# Substitutions in a minibinder against a SnoaL-like protein

The target was a SnoaL-like domain-containing protein from Pseudomonadota.

Target sequence: MRNTLRNFSFILLCATAGMVQAADDAKAVVEGYMAAWNAHDVDKAASFLAEDAVYFDATVGTPQKGRVAARDNVIKVFVGAVPDLTWKMTSEPIVSPDGIAFQWEFAGNNSGAWSAETPATNKPLKFEGVSFVRVKDGKITYQGDYYDALGFNKQLGW

Starting binder: EETLKELAREARRLLREIRRVRRSGDDPEKARRLFRQARRVAQRIADNSDDGGLFFVLNIRLAAFQ

Predicted structure:
């Protein structure tokens, strides 16, 4: 009886500590990911994504499937178009063992081209959004971005 | 590469026409048809190209006309 109660209490404490550690780990992963974006290091930022990660931009509507697709079609595009970008959380994030949701601000100058067909506007860009990010085994498995697309367009003269 | 350039030109044409039709206000159903055409061109770009920047720009600009 007594040994069973001690062992049961220890198992409960370990389970609770594991859930707190998993939530802290998810926040740390996303903070590192954002730091890599703010360092404008495309390969480092992509290294936080799982190989099969999904990136979903709600304005675009078609997800990018895989680390390589997200690297080349999202991270590289934005770092190239806005080489002085900053990306920061603007409120305390909502954190769970398997993910994080947070409000953010993205800012910089559109001094780089978006593609061969879309040159730089040379205009300042600053817009807000929310991300929902899932984390498993120290890697991002899903990122969903929801943001002010109308404000984005207005600032670039689009 | 030639196919991608053709798709990009069509996308730019459709964006200009949507803007023109929306500004006039004369034919909102035509604006909706042009919007659907532009969405299909964006999907063809995604299916046939690694140009994520072109795909992104087309879709975010289309968001202004929803």
């Amino acid at each position: 009886m007594r040994n069973t109660l001690r062992n049961f209490s220890f198992i409960l404490l370990c389970a609770t500590a594991g859930m707190v550690q998993a939530a802290d780990d998810a926040k740390a992963v996303v903070e590192g990911y954002m730091a890599a974006w703010n360092a404008h290091d495309v390969d480092k930022a992509a290294s936080f994504l799982a190989e099969d990660a999904v990136y979903f931009d709600a304005t675009v509507g078609t997800p990018q499937k895989g680390r390589v697709a997200a690297r080349d079609n999202v991270i590289k595009v934005f770092v190239g178009a806005v080489p002085d970008l900053t990306w920061k959380m603007t409120s305390e994030p909502i954190v769970s063992p398997d993910g994080i949701a947070f409000q953010w601000e993205f800012a910089g100058n559109n001094s780089g081209a978006w593609s061969a067909e879309t040159p730089a506007t040379n205009k300042p860009l600053k817009f807000e959004g929310v991300s929902f990010v899932r984390v498993k085994d120290g890697k991002i498995t899903y990122q969903g971005d929801y943001y002010d697309a109308l404000g984005f367009n207005k600032q670039l003269g689009w | 590469e030639e196919t991608l350039k053709e798709l990009a030109r069509e996308a730019r044409r459709l964006l200009r026409e949507i803007r023109r039709v929306r500004r006039s206000g004369d034919d909102p159903e035509k604006a909706r048809r042009l919007f659907r055409q532009a969405r299909r061109v964006a999907q063809r770009i995604a299916d046939n190209s690694d140009d994520g920047g072109l795909f992104f720009v087309l879709n975010i600009r289309l968001a202004a006309f929803q």

All structures and effects on binding here were computed from predictions of the interface, not measured.

## The binder's third helix

Round 1 changed binder Ile60 to Asn. The isoleucine, on helix 3, lay against target Thr59, Tyr147, Ala149, Phe152 and Trp158, and its backbone hydrogen-bonded to Asn153. The prediction, in summary, was a large setback. The variant could not be placed reliably, probably because a polar amide suited that largely hydrophobic pocket poorly.

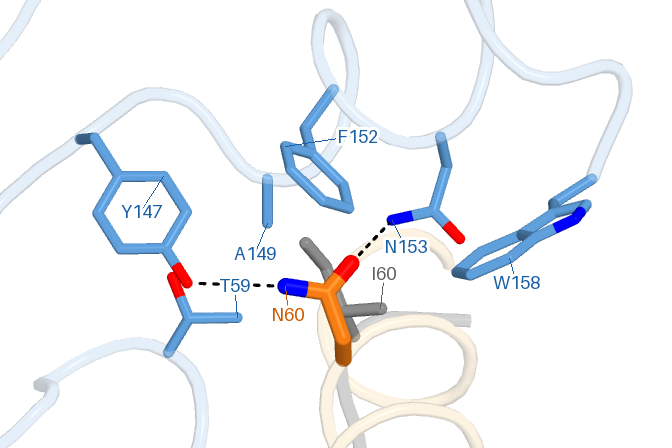
Binder Ile60 to Asn near target Tyr147, Phe152 and Trp158, with the old side chain gray, the new one orange and target residues blue. Dashes in these pictures mark polar contacts in a single prediction; the text counts only contacts that most of the models share.

Round 2 combined Phe56 to Trp with Arg61 to Lys. Phe56 nestled among target Phe78, Trp114 and Phe152, while Arg61 rested on target Trp158. The variant was predicted to lose affinity. Lys61 kept its partner, but Trp56 left Trp114 and Phe152 for target Tyr55, Asp57, Val60 and Val74, and binder Ile60 lost part of its pocket. The larger ring may not have fitted, though neither substitution was tested alone.

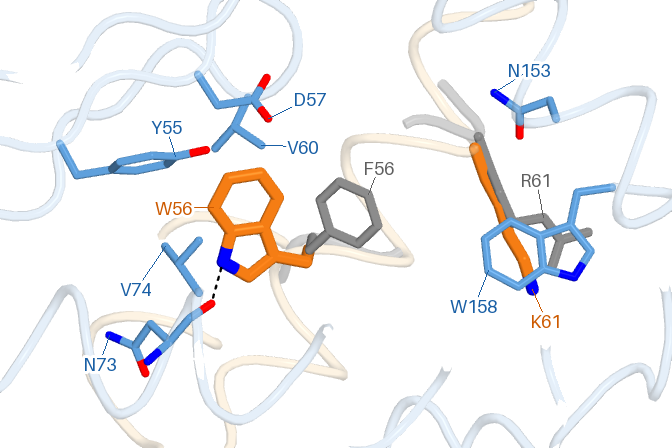
Phe56 to Trp and Arg61 to Lys, with target Tyr55, Asp57, Val60 and Trp158.

Round 3 paired Arg12 to Ser with Phe56 to Tyr. Arg12, on helix 1, formed a salt bridge with target Glu117, and Phe56 sat in its aromatic cluster. The variant behaved as a compromised binder in the prediction. Ser12 only grazed Glu117, while Tyr56 shifted as tryptophan had and hydrogen-bonded to target Asp57. Binder Arg19 and Ala64 gained contacts, but Ile60 lost target Tyr147, Ala149 and Trp158. Either substitution could have been responsible.

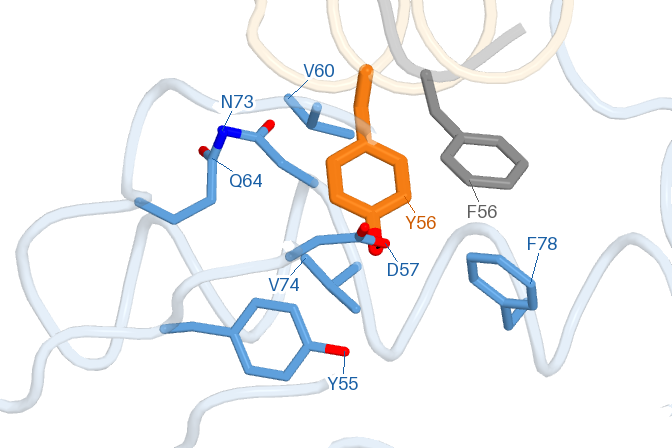
Phe56 to Tyr, with target Tyr55, Asp57, Val74 and Phe78.

Round 4 made Gly53 to Tyr and Ile60 to Met. Gly53 brushed target Val77, Trp114 and Ser115, and Ile60 filled the pocket beside target Phe152. The computed result was that the pair hurt binding badly. No dependable complex emerged. Tyrosine may have crowded the space that glycine left open, or flexible methionine may have fitted less well than branched isoleucine.

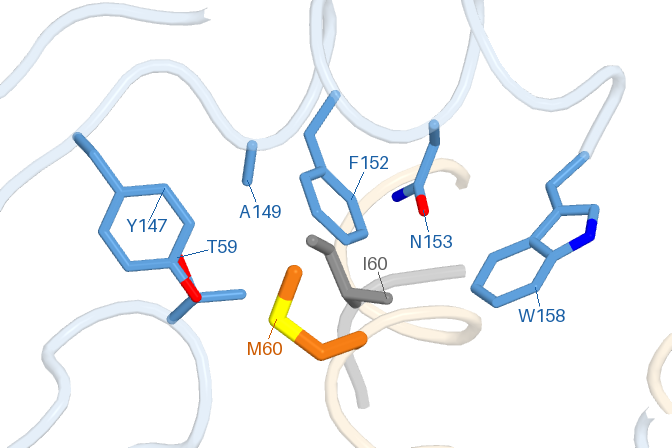
Ile60 to Met, with target Tyr147, Ala149, Phe152 and Trp158.

## Target Trp158 and the neighbouring helix 3 contacts

Round 5 changed Arg19 to Met on helix 1, where the arginine made only glancing contact with target Trp158. Adding this substitution was expected to make binding weaker. Methionine touched Trp158 just as lightly, so the contacts did not explain the loss, although the missing positive charge might have mattered.

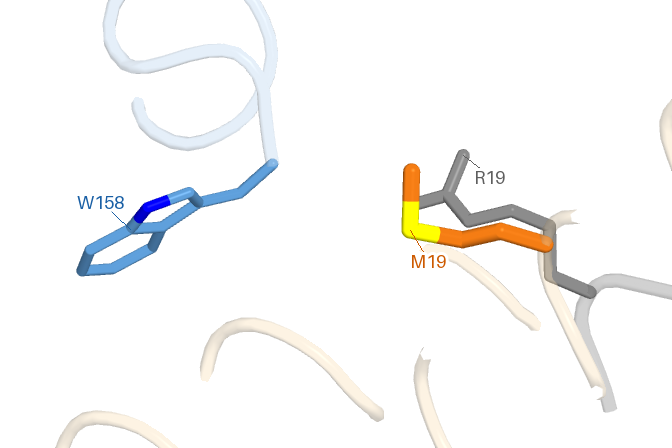
Arg19 to Met beside target Trp158.

Round 6 took Leu54 to Lys and Arg61 to Leu. Leu54 skirted target Ser115 and Glu117, and Arg61 leaned on target Trp158. The predicted call was sharply reduced binding. With no trustworthy placement, the cause remained uncertain. Leucine could not offer the indole a long, positively charged side chain, but the new charge at 54 might equally have been at fault.

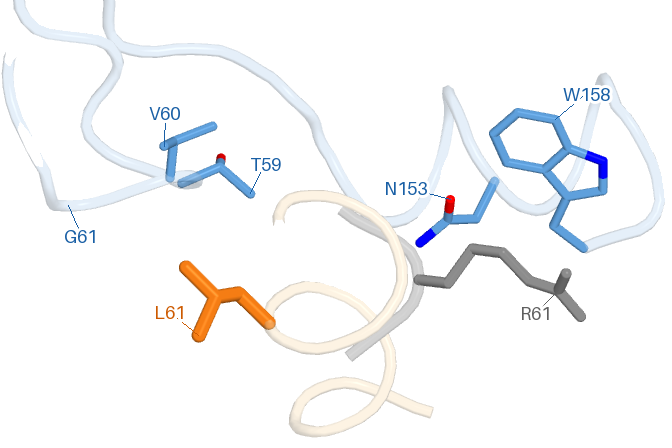
Arg61 to Leu, laid onto the earlier design's pose, with target Val60, Asn153 and Trp158.

Round 7 tested Phe56 to Tyr alone, again replacing the ring held by target Phe78, Trp114 and Phe152. The computed verdict was a setback. Tyr56 hydrogen-bonded to target Tyr55 and Asp57 and kept Phe78, but abandoned Trp114 and Phe152. Binder Val57 and Ile60 also lost contacts. The hydroxyl was thus enough to do harm, apparently by moving the ring to a position where new hydrogen bonds did not repay the lost packing.

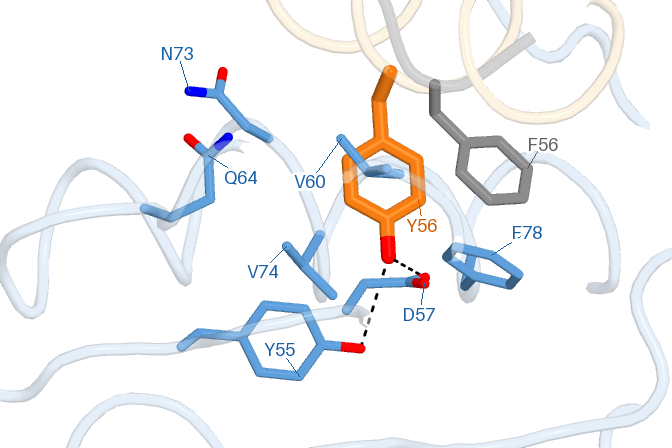
Phe56 to Tyr, with target Tyr55, Asp57, Val60 and Phe78.

Round 8 combined Arg19 to Lys with Phe55 to Ile. Arg19 was at the fringe of target Trp158, and Phe55 lay across target Val60 and Thr62. The variant was predicted to gain affinity, and it replaced the starting design as the current lead. Lys19 hydrogen-bonded to the backbone of Trp158, whereas Ile55 had no lasting contact with the target. A well-placed amine would fit with methionine's poorer showing at 19, but the credit could not be divided between the substitutions.

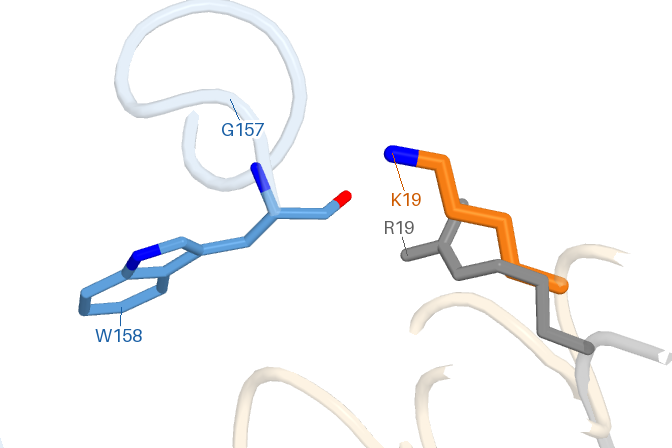
Arg19 to Lys, with target Gly157 and Trp158.

## Helix 1 and the target's Glu117 loop

Round 9 changed Arg12 to His, removing the arginine that paired with target Glu117. In the prediction, the variant behaved as a binder roughly equivalent to the current lead, and it was not kept. His12 rested against Glu117, and binder Lys19 added a hydrogen bond to the backbone of target Gly157. The salt bridge seemed dispensable if other contacts took its place.

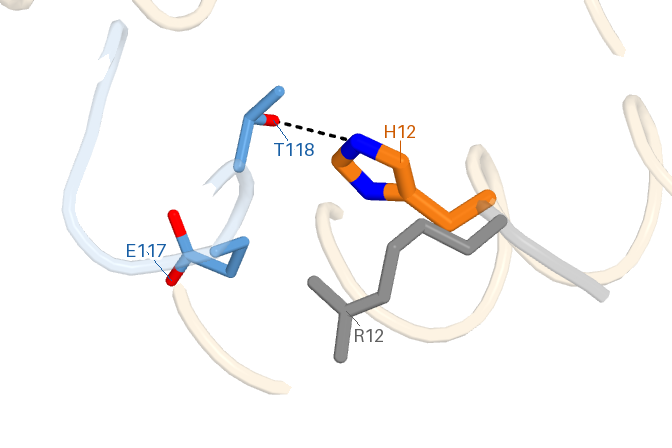
Arg12 to His, with target Glu117 and Thr118.

Round 10 tried Arg12 to Glu, reversing the charge of that same salt-bridge partner. As modelled, this seemed to hurt binding. Glu12 no longer engaged the target, plausibly because Glu117 repelled it. Helix 3 made some new contacts, but binder Phe56 lost target Trp114 and Phe152, and binder Val57 lost target Thr118.

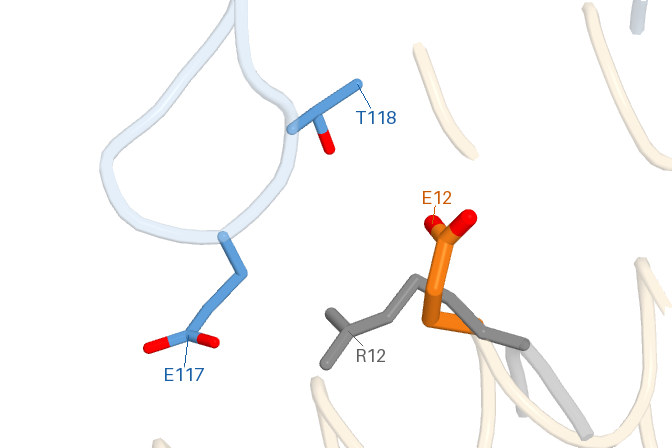
Arg12 to Glu, with target Glu117 and Thr118.

Round 11 changed Leu4 to Ile near the start of helix 1, where leucine made no persistent contact with the target. This was expected to make binding tighter, and the variant became the current lead. Ile4 also stayed clear of the target, so the contacts offered no explanation.

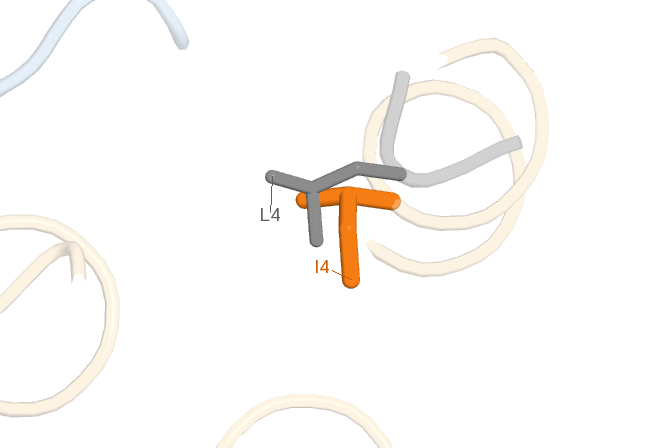
Leu4 to Ile, with no target residue near enough to draw.

Round 12 joined Ile18 to Leu with Ala64 to Val. Ile18, on helix 1, did not engage the target, while Ala64, late in helix 3, just reached target Leu150 and Asn153. The prediction called for enhanced binding, and both substitutions were carried forward. Leu18 remained out of contact, but Val64 settled against target Ala149, Leu150 and Asn153. Binder Ile60 gave up Ala149, and Arg12 lost its salt bridge. Fuller coverage of that target helix was a plausible reason for the gain, although Leu18 may have contributed.

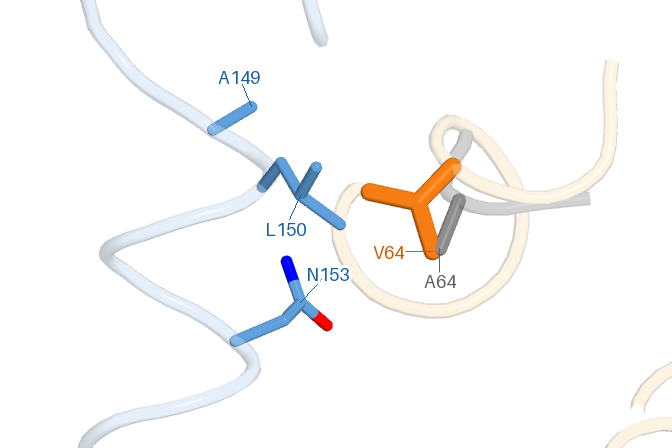
Ala64 to Val, with target Ala149, Leu150 and Asn153.

Round 13 changed Arg12 to Leu. By then the arginine was hydrogen-bonding to the backbone of target Glu117. The predicted outcome was an improvement, making this the current lead. Leu12 lay against both Glu117 and Thr118, while binder Leu54 lost touch with Glu117. Taken with histidine and glutamate, this suggested that covering the loop mattered more here than supplying a positive charge.

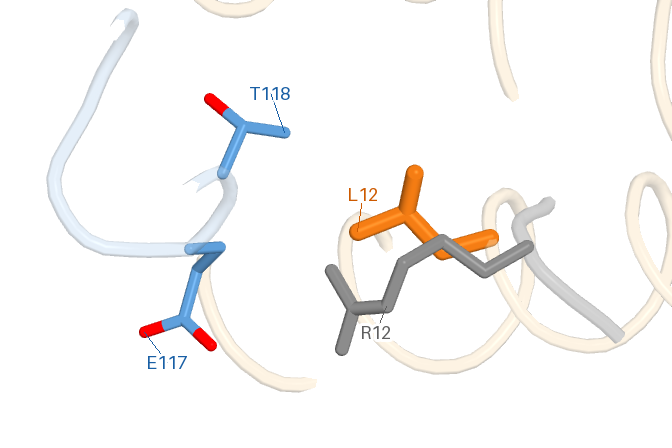
Arg12 to Leu, with target Glu117 and Thr118.

## Helices 2 and 3

Round 14 combined Ile60 to Asn with Ala63 to Ser. Ile60 was seated against target Tyr147, Phe152 and Trp158, and Ala63 against target Thr59. The variant was expected to lose affinity and was dropped. This time Asn60 could be placed: it touched Thr59 and Phe152 and hydrogen-bonded to Tyr147 and Asn153, but no longer reached Trp158. Ser63 made only faint contacts, and binder Leu12 lost target Thr118. As round 1 had suggested, a polar side chain seemed a poor substitute for isoleucine, though serine may have shared the blame.

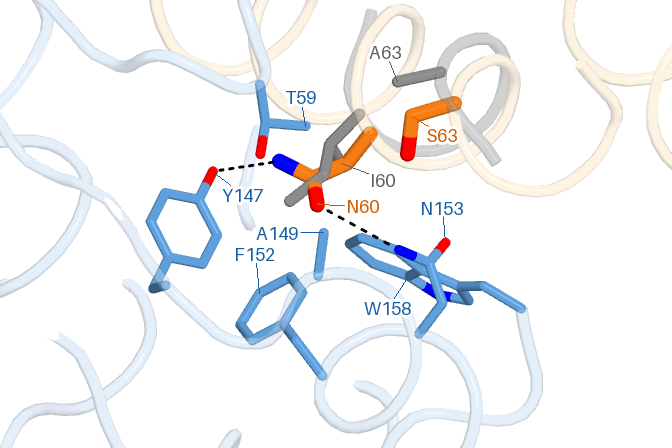
Ile60 to Asn and Ala63 to Ser, with target Thr59, Tyr147, Phe152 and Asn153.

Round 15 changed Val57 to Leu. The valine was tucked among target Trp114, Thr118 and Trp158. The modelled variant behaved as a severely compromised binder. Leu57 kept the same partners, but binder Phe56 slid from Trp114 toward target Tyr55, Asp57 and Val74. Binder Leu12 lost Thr118, and Lys19 lost its hydrogen bond to Trp158. The longer side chain probably overfilled a tight space and displaced its neighbours.

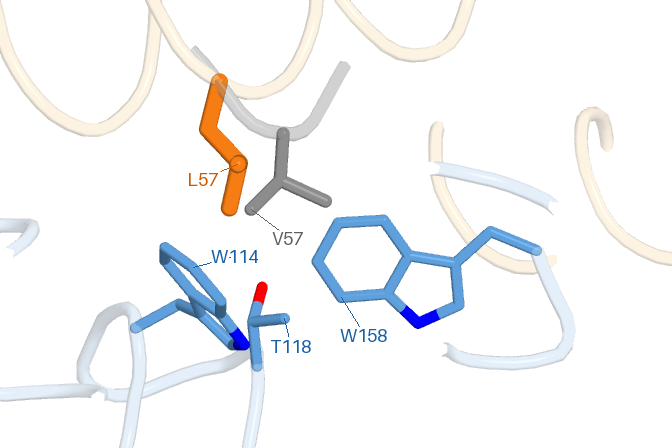
Val57 to Leu, with target Trp114, Thr118 and Trp158.

Round 16 changed Glu29 to Ala on helix 2, away from any stable target contact. The computation made it look essentially neutral for binding, and the current lead stood. Ala29 did not engage the target either, as suited a position outside the interface.

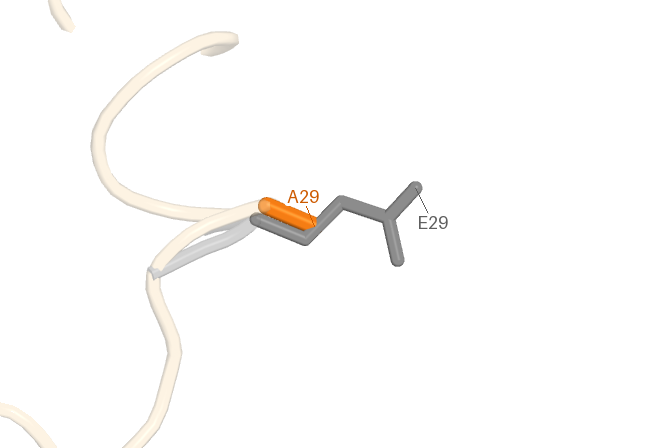
Glu29 to Ala, with no target residue near enough to draw.

Round 17 paired Gly53 to Pro with Leu54 to Ala. Gly53 lightly touched target Val77, Trp114 and Ser115, and Leu54 skimmed Trp114, Ser115 and Thr118. The pair was predicted to make binding much weaker and was not kept. Pro53 pressed against target Asn73 and Val77, while Ala54 only grazed Ser115. Binder Phe56 again left Trp114 and Phe152, and Leu12 lost Thr118. As in round 4, a side chain at 53 may have crowded the helix, but glycine was never replaced alone.

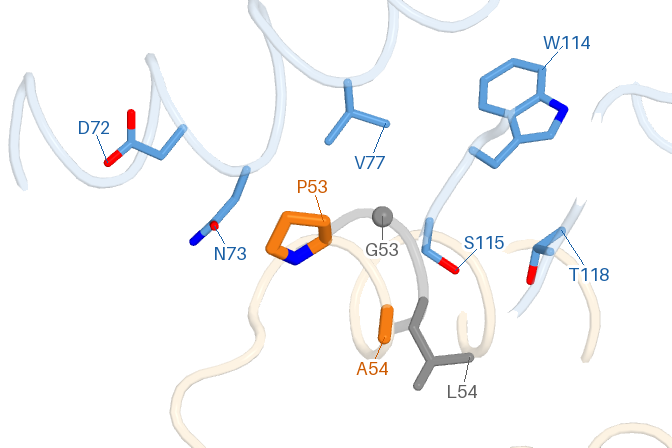
Gly53 to Pro and Leu54 to Ala, with target Asn73, Val77, Trp114 and Ser115.

## The whole interface

The best design overall came from round 13 and carried Leu4 to Ile, Arg12 to Leu, Ile18 to Leu, Arg19 to Lys, Phe55 to Ile and Ala64 to Val. It was predicted to bind far better than the starting design, with a confidently modelled interface.

Final binder: EETIKELAREALRLLRELKRVRRSGDDPEKARRLFRQARRVAQRIADNSDDGGLIFVLNIRLAVFQ

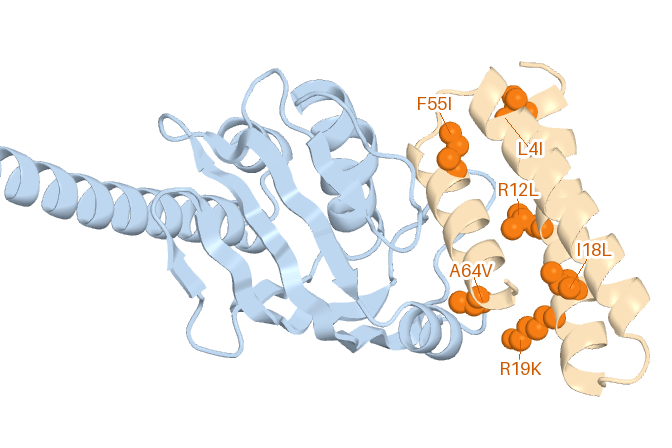
The final complex, with the target pale blue, the binder pale orange and side chains that differ from the start as orange spheres.

The predictions favored a closely fitted hydrophobic face on binder helix 3: phenylalanine at 56 against target Phe78, Trp114 and Phe152, compact valine at 57 between the target's tryptophans, and isoleucine at 60 against Tyr147, Phe152 and Trp158. With less certainty, since these positions changed only in pairs, they favored valine at 64 on the target's Ala149 to Asn153 stretch, arginine at 61 on Trp158, and Gly53 and Leu54 left alone.

On helix 1, they favored leucine at 12 over target Glu117 and Thr118, where binder Lys5, Ala8 and a salt bridge from Arg9 also held Glu117. Position 19 appeared to suit lysine, able to hydrogen-bond to the target backbone at Gly157 and Trp158.

They disfavored a larger or hydroxyl-bearing ring at 56, extra length at 57, a polar amide at 60, an acid at 12 and methionine at 19. The recurring warning sign was the ring at binder position 56 slipping away from target Trp114, even when it found new contacts elsewhere.